Target, glycerol dehydratase from Vagococcus carniphilus (possibly a single domain): MRVMVDLFVKPVIMFSYTKEVNQEIIQPILNGLEEEGIPFLLEEKEIMNINAEAYVGAVASSLQVGICCDEEMIVIHHKNLKEDEPYMMLTRYQTRPKEQLKNFGANAARLVKGIPFKVIE

Starting binder, a nanobody: QVQLVETGGGLVQAGGSLRLSCATSGFIFRYYILGWYRQAPGKERELVASIFTDGSTRYADSVKGRFTISRDNAKNTISLEMNSLKPDDTAVYYCNIITGYRSSSDNWGQGTQVTVSS

Modelled complex:
Amino acid sequence: MRVMVDLFVKPVIMFSYTKEVNQEIIQPILNGLEEEGIPFLLEEKEIMNINAEAYVGAVASSLQVGICCDEEMIVIHHKNLKEDEPYMMLTRYQTRPKEQLKNFGANAARLVKGIPFKVIE
Amino acid sequence: QVQLVETGGGLVQAGGSLRLSCATSGFIFRYYILGWYRQAPGKERELVASIFTDGSTRYADSVKGRFTISRDNAKNTISLEMNSLKPDDTAVYYCNIITGYRSSSDNWGQGTQVTVSS
């Protein structure tokens, strides 16, 4: 039984990003997650493949959802999918309206909850 | 850049109390999970307390009931209130961002020395 060794494990969506990502631009995405009430773990990483990293996060997450972004795209992935087939993606996300980004973040949380997604225009 | 600055350490007698503080900068504080680590001479650095973005906390068994971690999102700080201190609590204490299952950022501060005399 490993209960003592895993003291700091908590169900979170894993959210990784490259150092080139502007943290101010992803704030609406994080606000969407936060308003839906699903906790996340935010980590800067050196990332070679966005889909693969999001999948790794989904597998590592007890909530089975991982998010990964670079400066060009953001993906939401799920443990039960194929690594190269993310659940959803948004290209050129850094230039999109804040409301779109917020809804995208909310949808990662809604995937966990199993409730209807918000529209991404 | 990410900076973490620990203060509040000192010399205290067994049974005493100390309050540590960690000032942070270079990241958007409220979105990150943070923790306090300690490292005694000749030992590996160990996580002793963590605080999640929703305010929930976790503690190592060796400090549970004696230590309390807290965060202040307005000041971008975390704190560690340490009560009923024991000589075994003697260590350098560090704060850091928790970035994975058993990982942290690479941006360690100088730490703050806590020495508990018997």

Numbering is sequential along each chain, with no antibody scheme. The target site spans a helical face (Gln23 to Glu34), a strand (Phe40 to Glu43) and a loop carrying Phe8 and Lys10. The binder's CDR1 lies against the helix and strand, CDR2 meets the loop, and CDR3 reaches target Glu43. All structures and binding effects here are computed, not measured.

With leucine in place of Arg30 and tyrosine in place of Phe52, predicted binding is far weaker than for the starting sequence. Arg30 pairs with target Glu34 and hydrogen-bonds to Asn31, while Phe52 rests on target Lys10. The design has no reliable pose. Leucine cannot replace those polar bonds, a plausible cost, though the mutations are not tested separately.

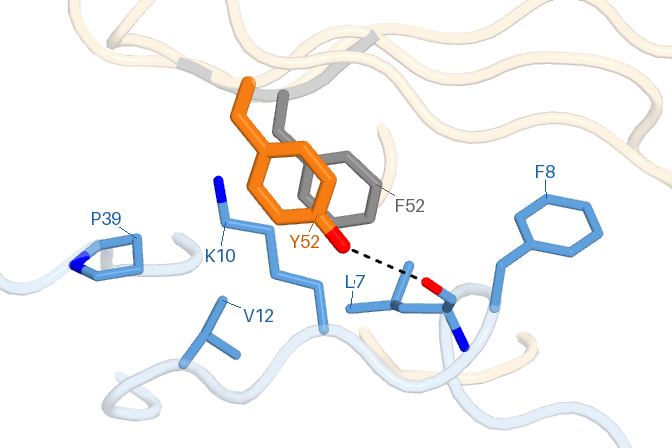
Tyrosine in place of Phe52 near target Phe8, Lys10 and Val12, with the old side chain gray, the new one orange and target residues blue. Throughout, dashed lines are the polar contacts of just the one model drawn; the text counts only contacts that most of the models share.

The design with leucine in place of Ile33 is predicted to bind worse. Ile33 lies against target Leu41, and the leucine version finds no dependable placement. The two are equally large and hydrophobic, so branching may matter.

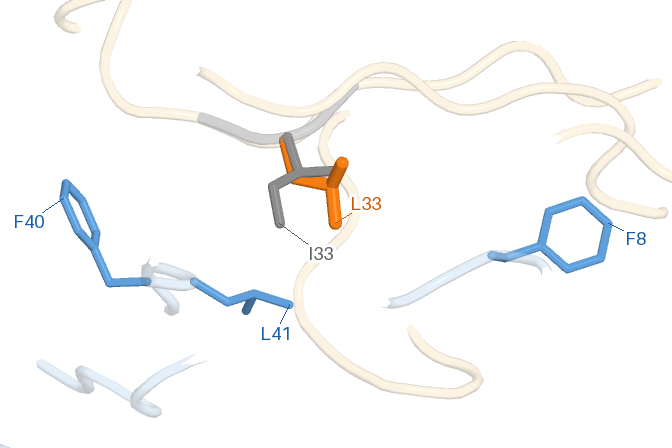
Leucine in place of Ile33, near target Phe40 and Leu41.

If glutamine goes in place of Arg58, computed binding goes up. Arginine leans on target Leu7 and Phe8; glutamine keeps Leu7 and hydrogen-bonds to the Phe8 backbone. Binder Phe52 gains contact with Phe8 as Leu47 loses it. A shorter, neutral amide may suit a loop that already carries positive Lys10. This design becomes the parent sequence.

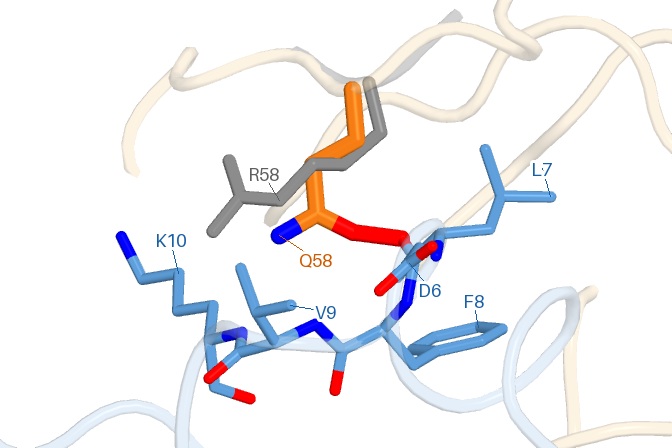
Glutamine in place of Arg58, near target Leu7, Phe8 and Lys10.

Once arginine is introduced in place of Ser103, the modelled interaction stays about the same. Serine has no steady partner, whereas arginine forms a salt bridge with target Glu43. The cost of pulling both charges from water may cancel the gain. Ser103 stays.

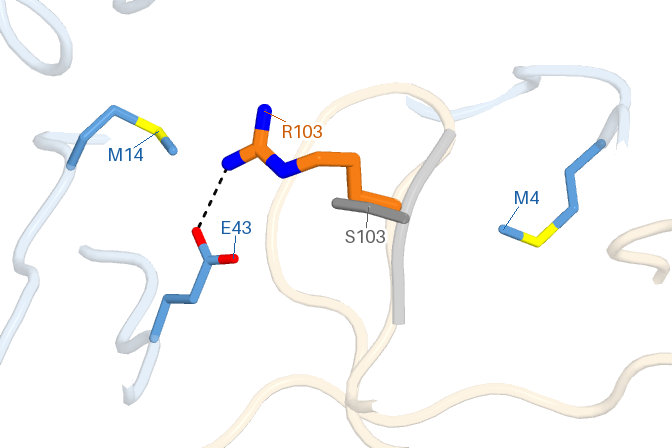
Arginine in place of Ser103, near target Met4, Met14 and Glu43.

With glutamine in place of Tyr31, the target is predicted to be engaged far less well. The CDR1 tyrosine covers target Gln27, Leu30 and Phe40 and hydrogen-bonds to Asn31. Glutamine gives no settled pose, probably because it lacks the broad ring for this partly hydrophobic patch.

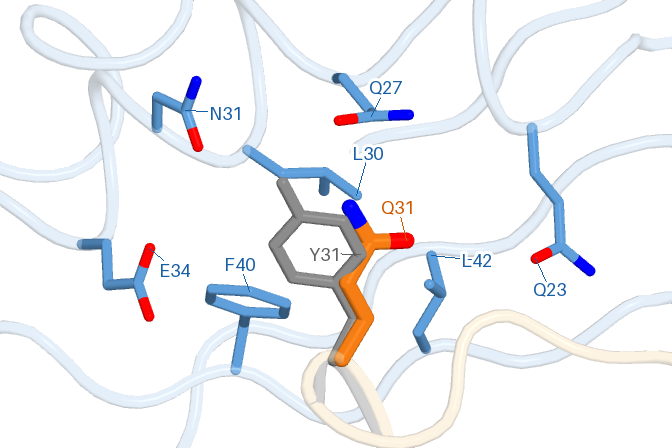
Glutamine in place of Tyr31, laid onto the parent's pose near target Gln27, Leu30 and Phe40.

For proline in place of Tyr31 plus lysine in place of Asp54, the prediction is much poorer binding. Proline removes the aromatic ring and constrains the backbone, while lysine puts a like charge where Asp54 pairs with target Lys10. Either could explain why the design cannot be placed reliably.

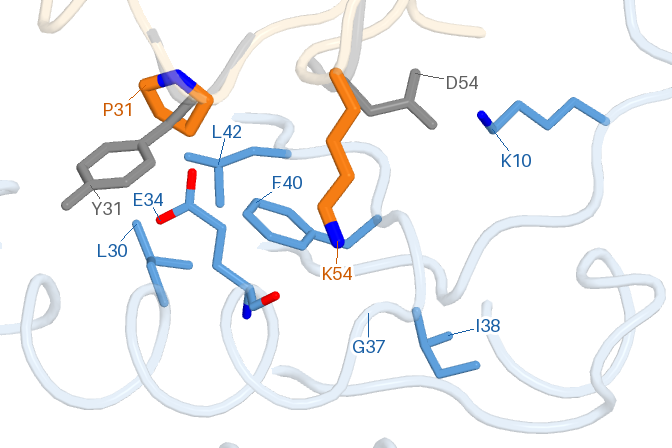
Proline in place of Tyr31 and lysine in place of Asp54, laid onto the parent's pose near target Lys10 and Leu30.

If histidine goes in place of Tyr32 and phenylalanine in place of Ile33, expected binding drops sharply. Tyr32 hydrogen-bonds to target Tyr17 and Gln23 and sits against Leu42. No clear pose emerges. Histidine may fall short of those partners, or phenylalanine may crowd target Leu41.

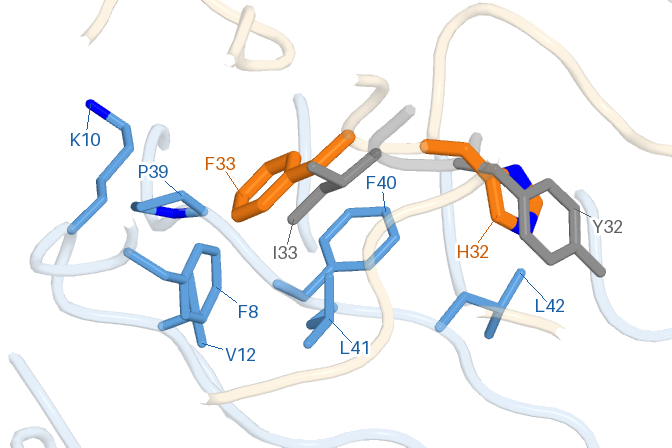
Histidine in place of Tyr32 and phenylalanine in place of Ile33, near target Leu41 and Leu42.

Once histidine is introduced in place of Phe52, the computed interaction weakens greatly. In the parent sequence, Phe52 nestles against target Phe8, Lys10 and Val12. Histidine leaves the docking uncertain, suggesting that its smaller, more polar ring suits these nonpolar surfaces poorly.

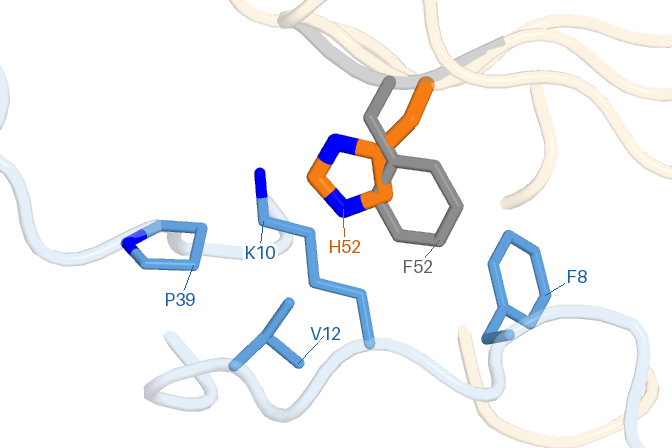
Histidine in place of Phe52, near target Phe8, Lys10 and Val12.

With tyrosine in place of Phe52 and valine in place of Ile98, predicted binding improves. The pose shifts: both positions leave target Phe8, Tyr52 keeps Lys10 and Val12, and Val98 only grazes Leu41. Binder Tyr31 loses target Phe40 but gains Glu34 and a hydrogen bond to Gln27, and the binder's Gly100 backbone bonds to target Glu43. The reseating may explain the gain, though neither mutation can be credited alone. Both enter the parent sequence. Since Tyr52 is tolerated here, suspicion in the first design falls on losing Arg30.

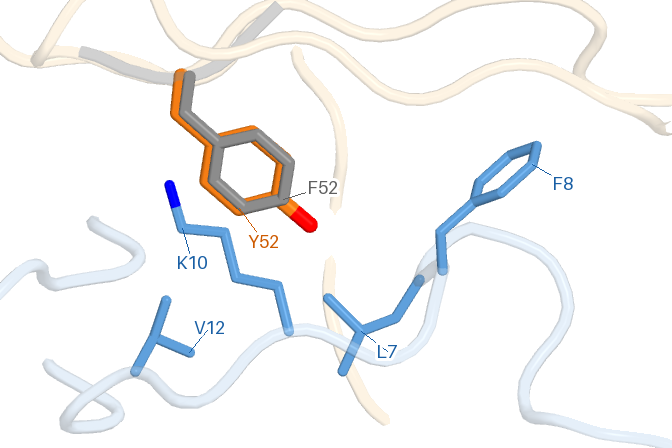
Tyrosine in place of Phe52, near target Leu7, Phe8, Lys10 and Val12.

The design with glycine in place of Val98 and tyrosine in place of Arg102 is modelled as binding far worse, with no trustworthy pose. Val98 has little target contact to lose, but glycine may loosen CDR3. Tyrosine also forfeits the salt bridge that Arg102 now makes with target Glu53.

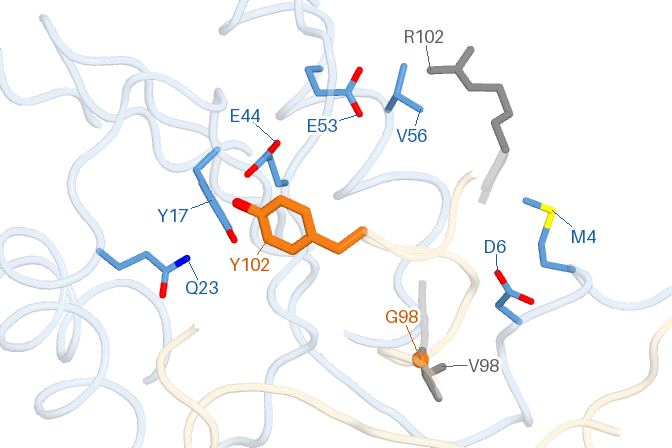
Glycine in place of Val98 and tyrosine in place of Arg102, laid onto the parent's pose near target Asp6 and Glu53.

If arginine goes in place of Tyr32 and valine in place of Thr99, predicted binding falls steeply. Arginine brings a flexible, charged chain to where the ring meets target Leu42, and valine removes a hydroxyl beside target Glu43. The pose is unresolved, and either change could be responsible.

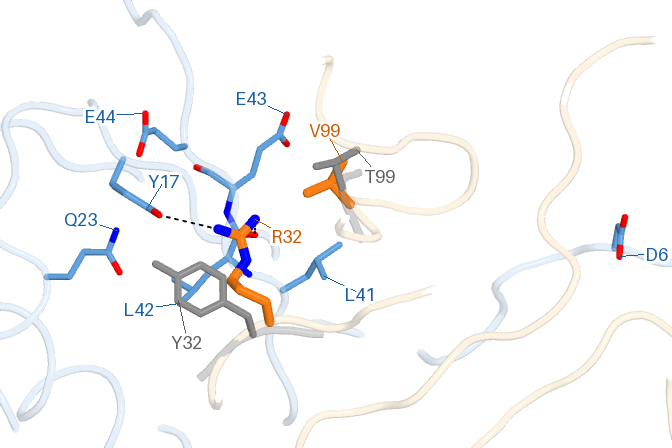
Arginine in place of Tyr32 and valine in place of Thr99, near target Tyr17, Leu42 and Glu43.

Once leucine is introduced in place of Ile28 and alanine in place of Gly100, the modelled interaction strengthens. Leu28 retains target Gln23 and Gln27 but lets go of Glu24, and Ala100 keeps the backbone bond to target Glu43. Binder Tyr31 regains target Phe40, while binder Tyr101 trades hydrogen bonds to target Lys45 and Glu53 for packing on Lys45. These contacts do not clearly explain the gain, though alanine may steady CDR3. Both mutations are carried forward.

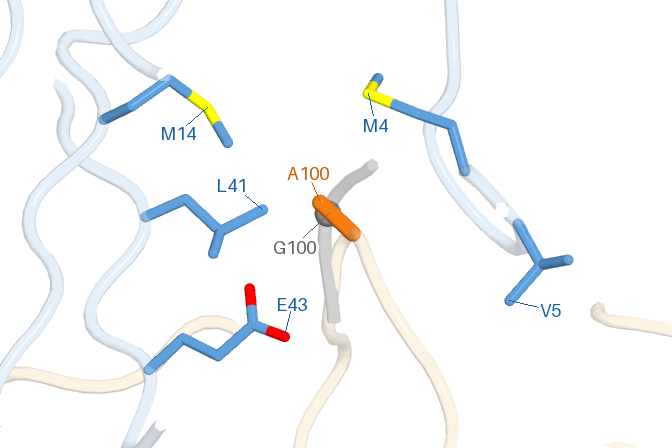
Alanine in place of Gly100, near target Met4, Leu41 and Glu43.

With leucine in place of Tyr31, computed engagement is far poorer. Leucine touches target Gln27, Leu30 and Leu42, but loses Asn31, Glu34, Phe40 and the hydrogen bond to Gln27. Binder Arg30 also loses its salt bridge. Hydrophobicity alone appears insufficient here.

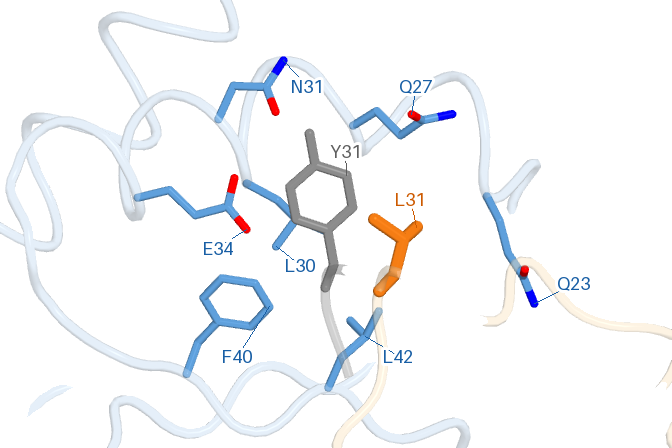
Leucine in place of Tyr31, near target Gln27, Leu30 and Phe40.

For glycine in place of Tyr32 plus serine in place of Tyr101, the prediction is much weaker binding. Gly32 loses the bonds to target Tyr17 and Gln23 and scarcely reaches Leu42. Ser101 keeps its backbone bond to target Glu43 but leaves Arg2 and Lys45. Binder Phe27 moves onto the helix as Leu28 comes off, apparently without compensating for the missing rings.

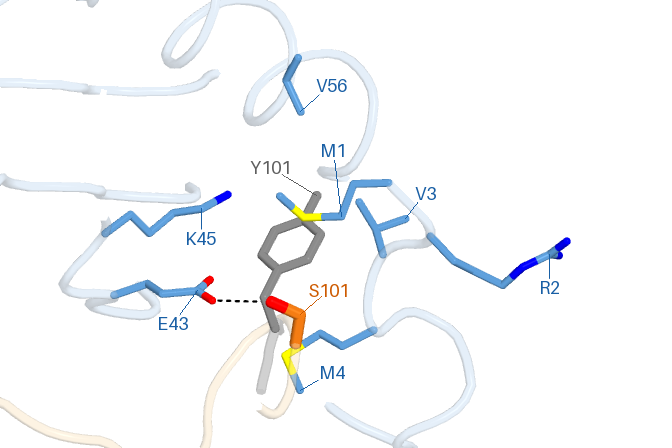
Serine in place of Tyr101, near target Arg2, Glu43 and Lys45.

If phenylalanine goes in place of Tyr31 and methionine in place of Asp54, expected binding goes far down. Phe31 still covers target Gln27, Leu30 and Phe40 but lacks the hydrogen bond. Met54 settles against target Gly37, Ile38 and Pro39, and target Lys10 loses both its salt bridge and its bond to binder Ser56. Lost polar pairing at either site may be the cause.

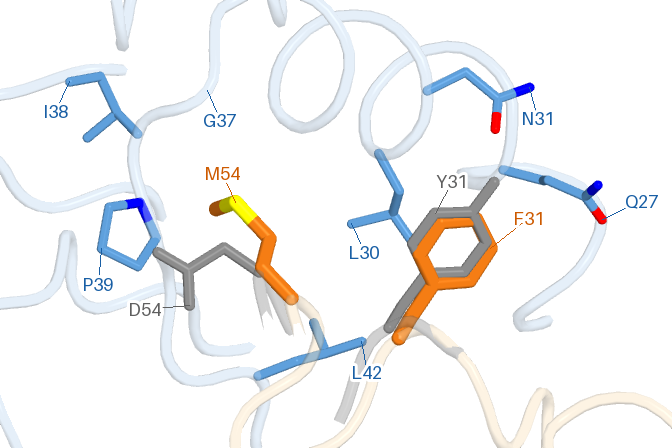
Phenylalanine in place of Tyr31 and methionine in place of Asp54, near target Gln27, Leu30 and Pro39.

Once lysine is introduced in place of Leu28, the predicted interaction weakens. Lysine forms a salt bridge with target Glu24 but gives up the packing on Gln23 and Gln27 and the backbone bond to Gln23. A charge pair seems a poor exchange for that close fit, and Leu28 stays.

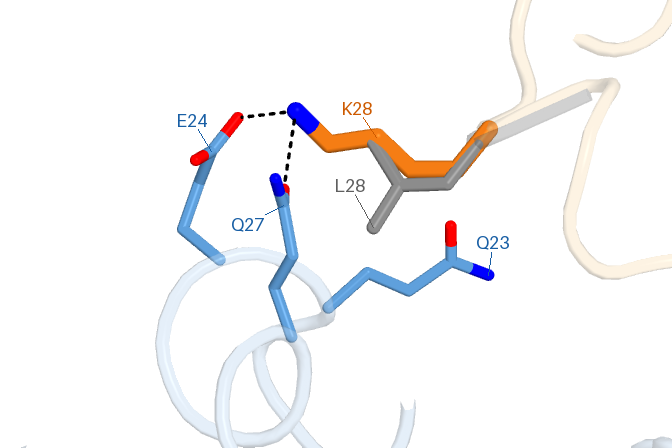
Lysine in place of Leu28, near target Gln23, Glu24 and Gln27.

The best design carries Leu28, Tyr52, Gln58, Val98 and Ala100. It has a confidently modelled interface and is predicted to bind far better than the start.

Final sequence: QVQLVETGGGLVQAGGSLRLSCATSGFLFRYYILGWYRQAPGKERELVASIYTDGSTQYADSVKGRFTISRDNAKNTISLEMNSLKPDDTAVYYCNIVTAYRSSSDNWGQGTQVTVSS

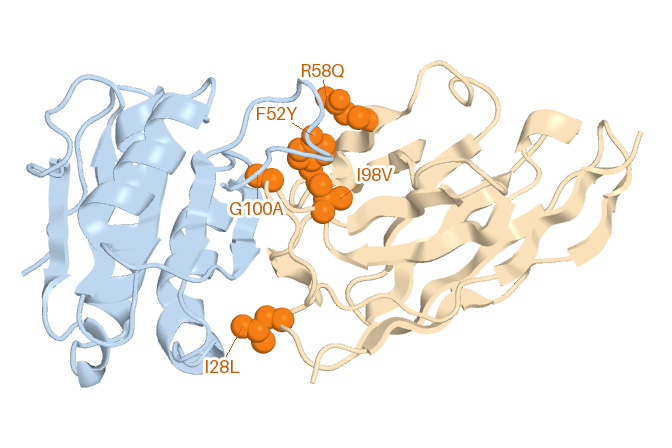
The whole final complex, with the target pale blue, the binder pale orange and the side chains that differ from the start as orange spheres.

Against the target's helix and strand, the predictions favor a CDR1 with an aliphatic residue at 28, isoleucine at 33, and tyrosines at 31 and 32 that both pack and hydrogen-bond. Around target Lys10 they favor a six-membered aromatic ring at binder position 52, a neutral amide at 58 and probably the Asp54 and Ser56 pair. Near target Glu43 they favor CDR3 backbone hydrogen bonds, with a small residue at 100. The support for Asp54, Arg30 (opposite target Glu34) and Tyr101 is less direct, since each is changed only alongside another mutation.

The predictions argue against replacing the CDR1 tyrosines, putting histidine at 52, or trading close packing for a new charge pair. Neither salt bridge added by a single mutation improves computed binding.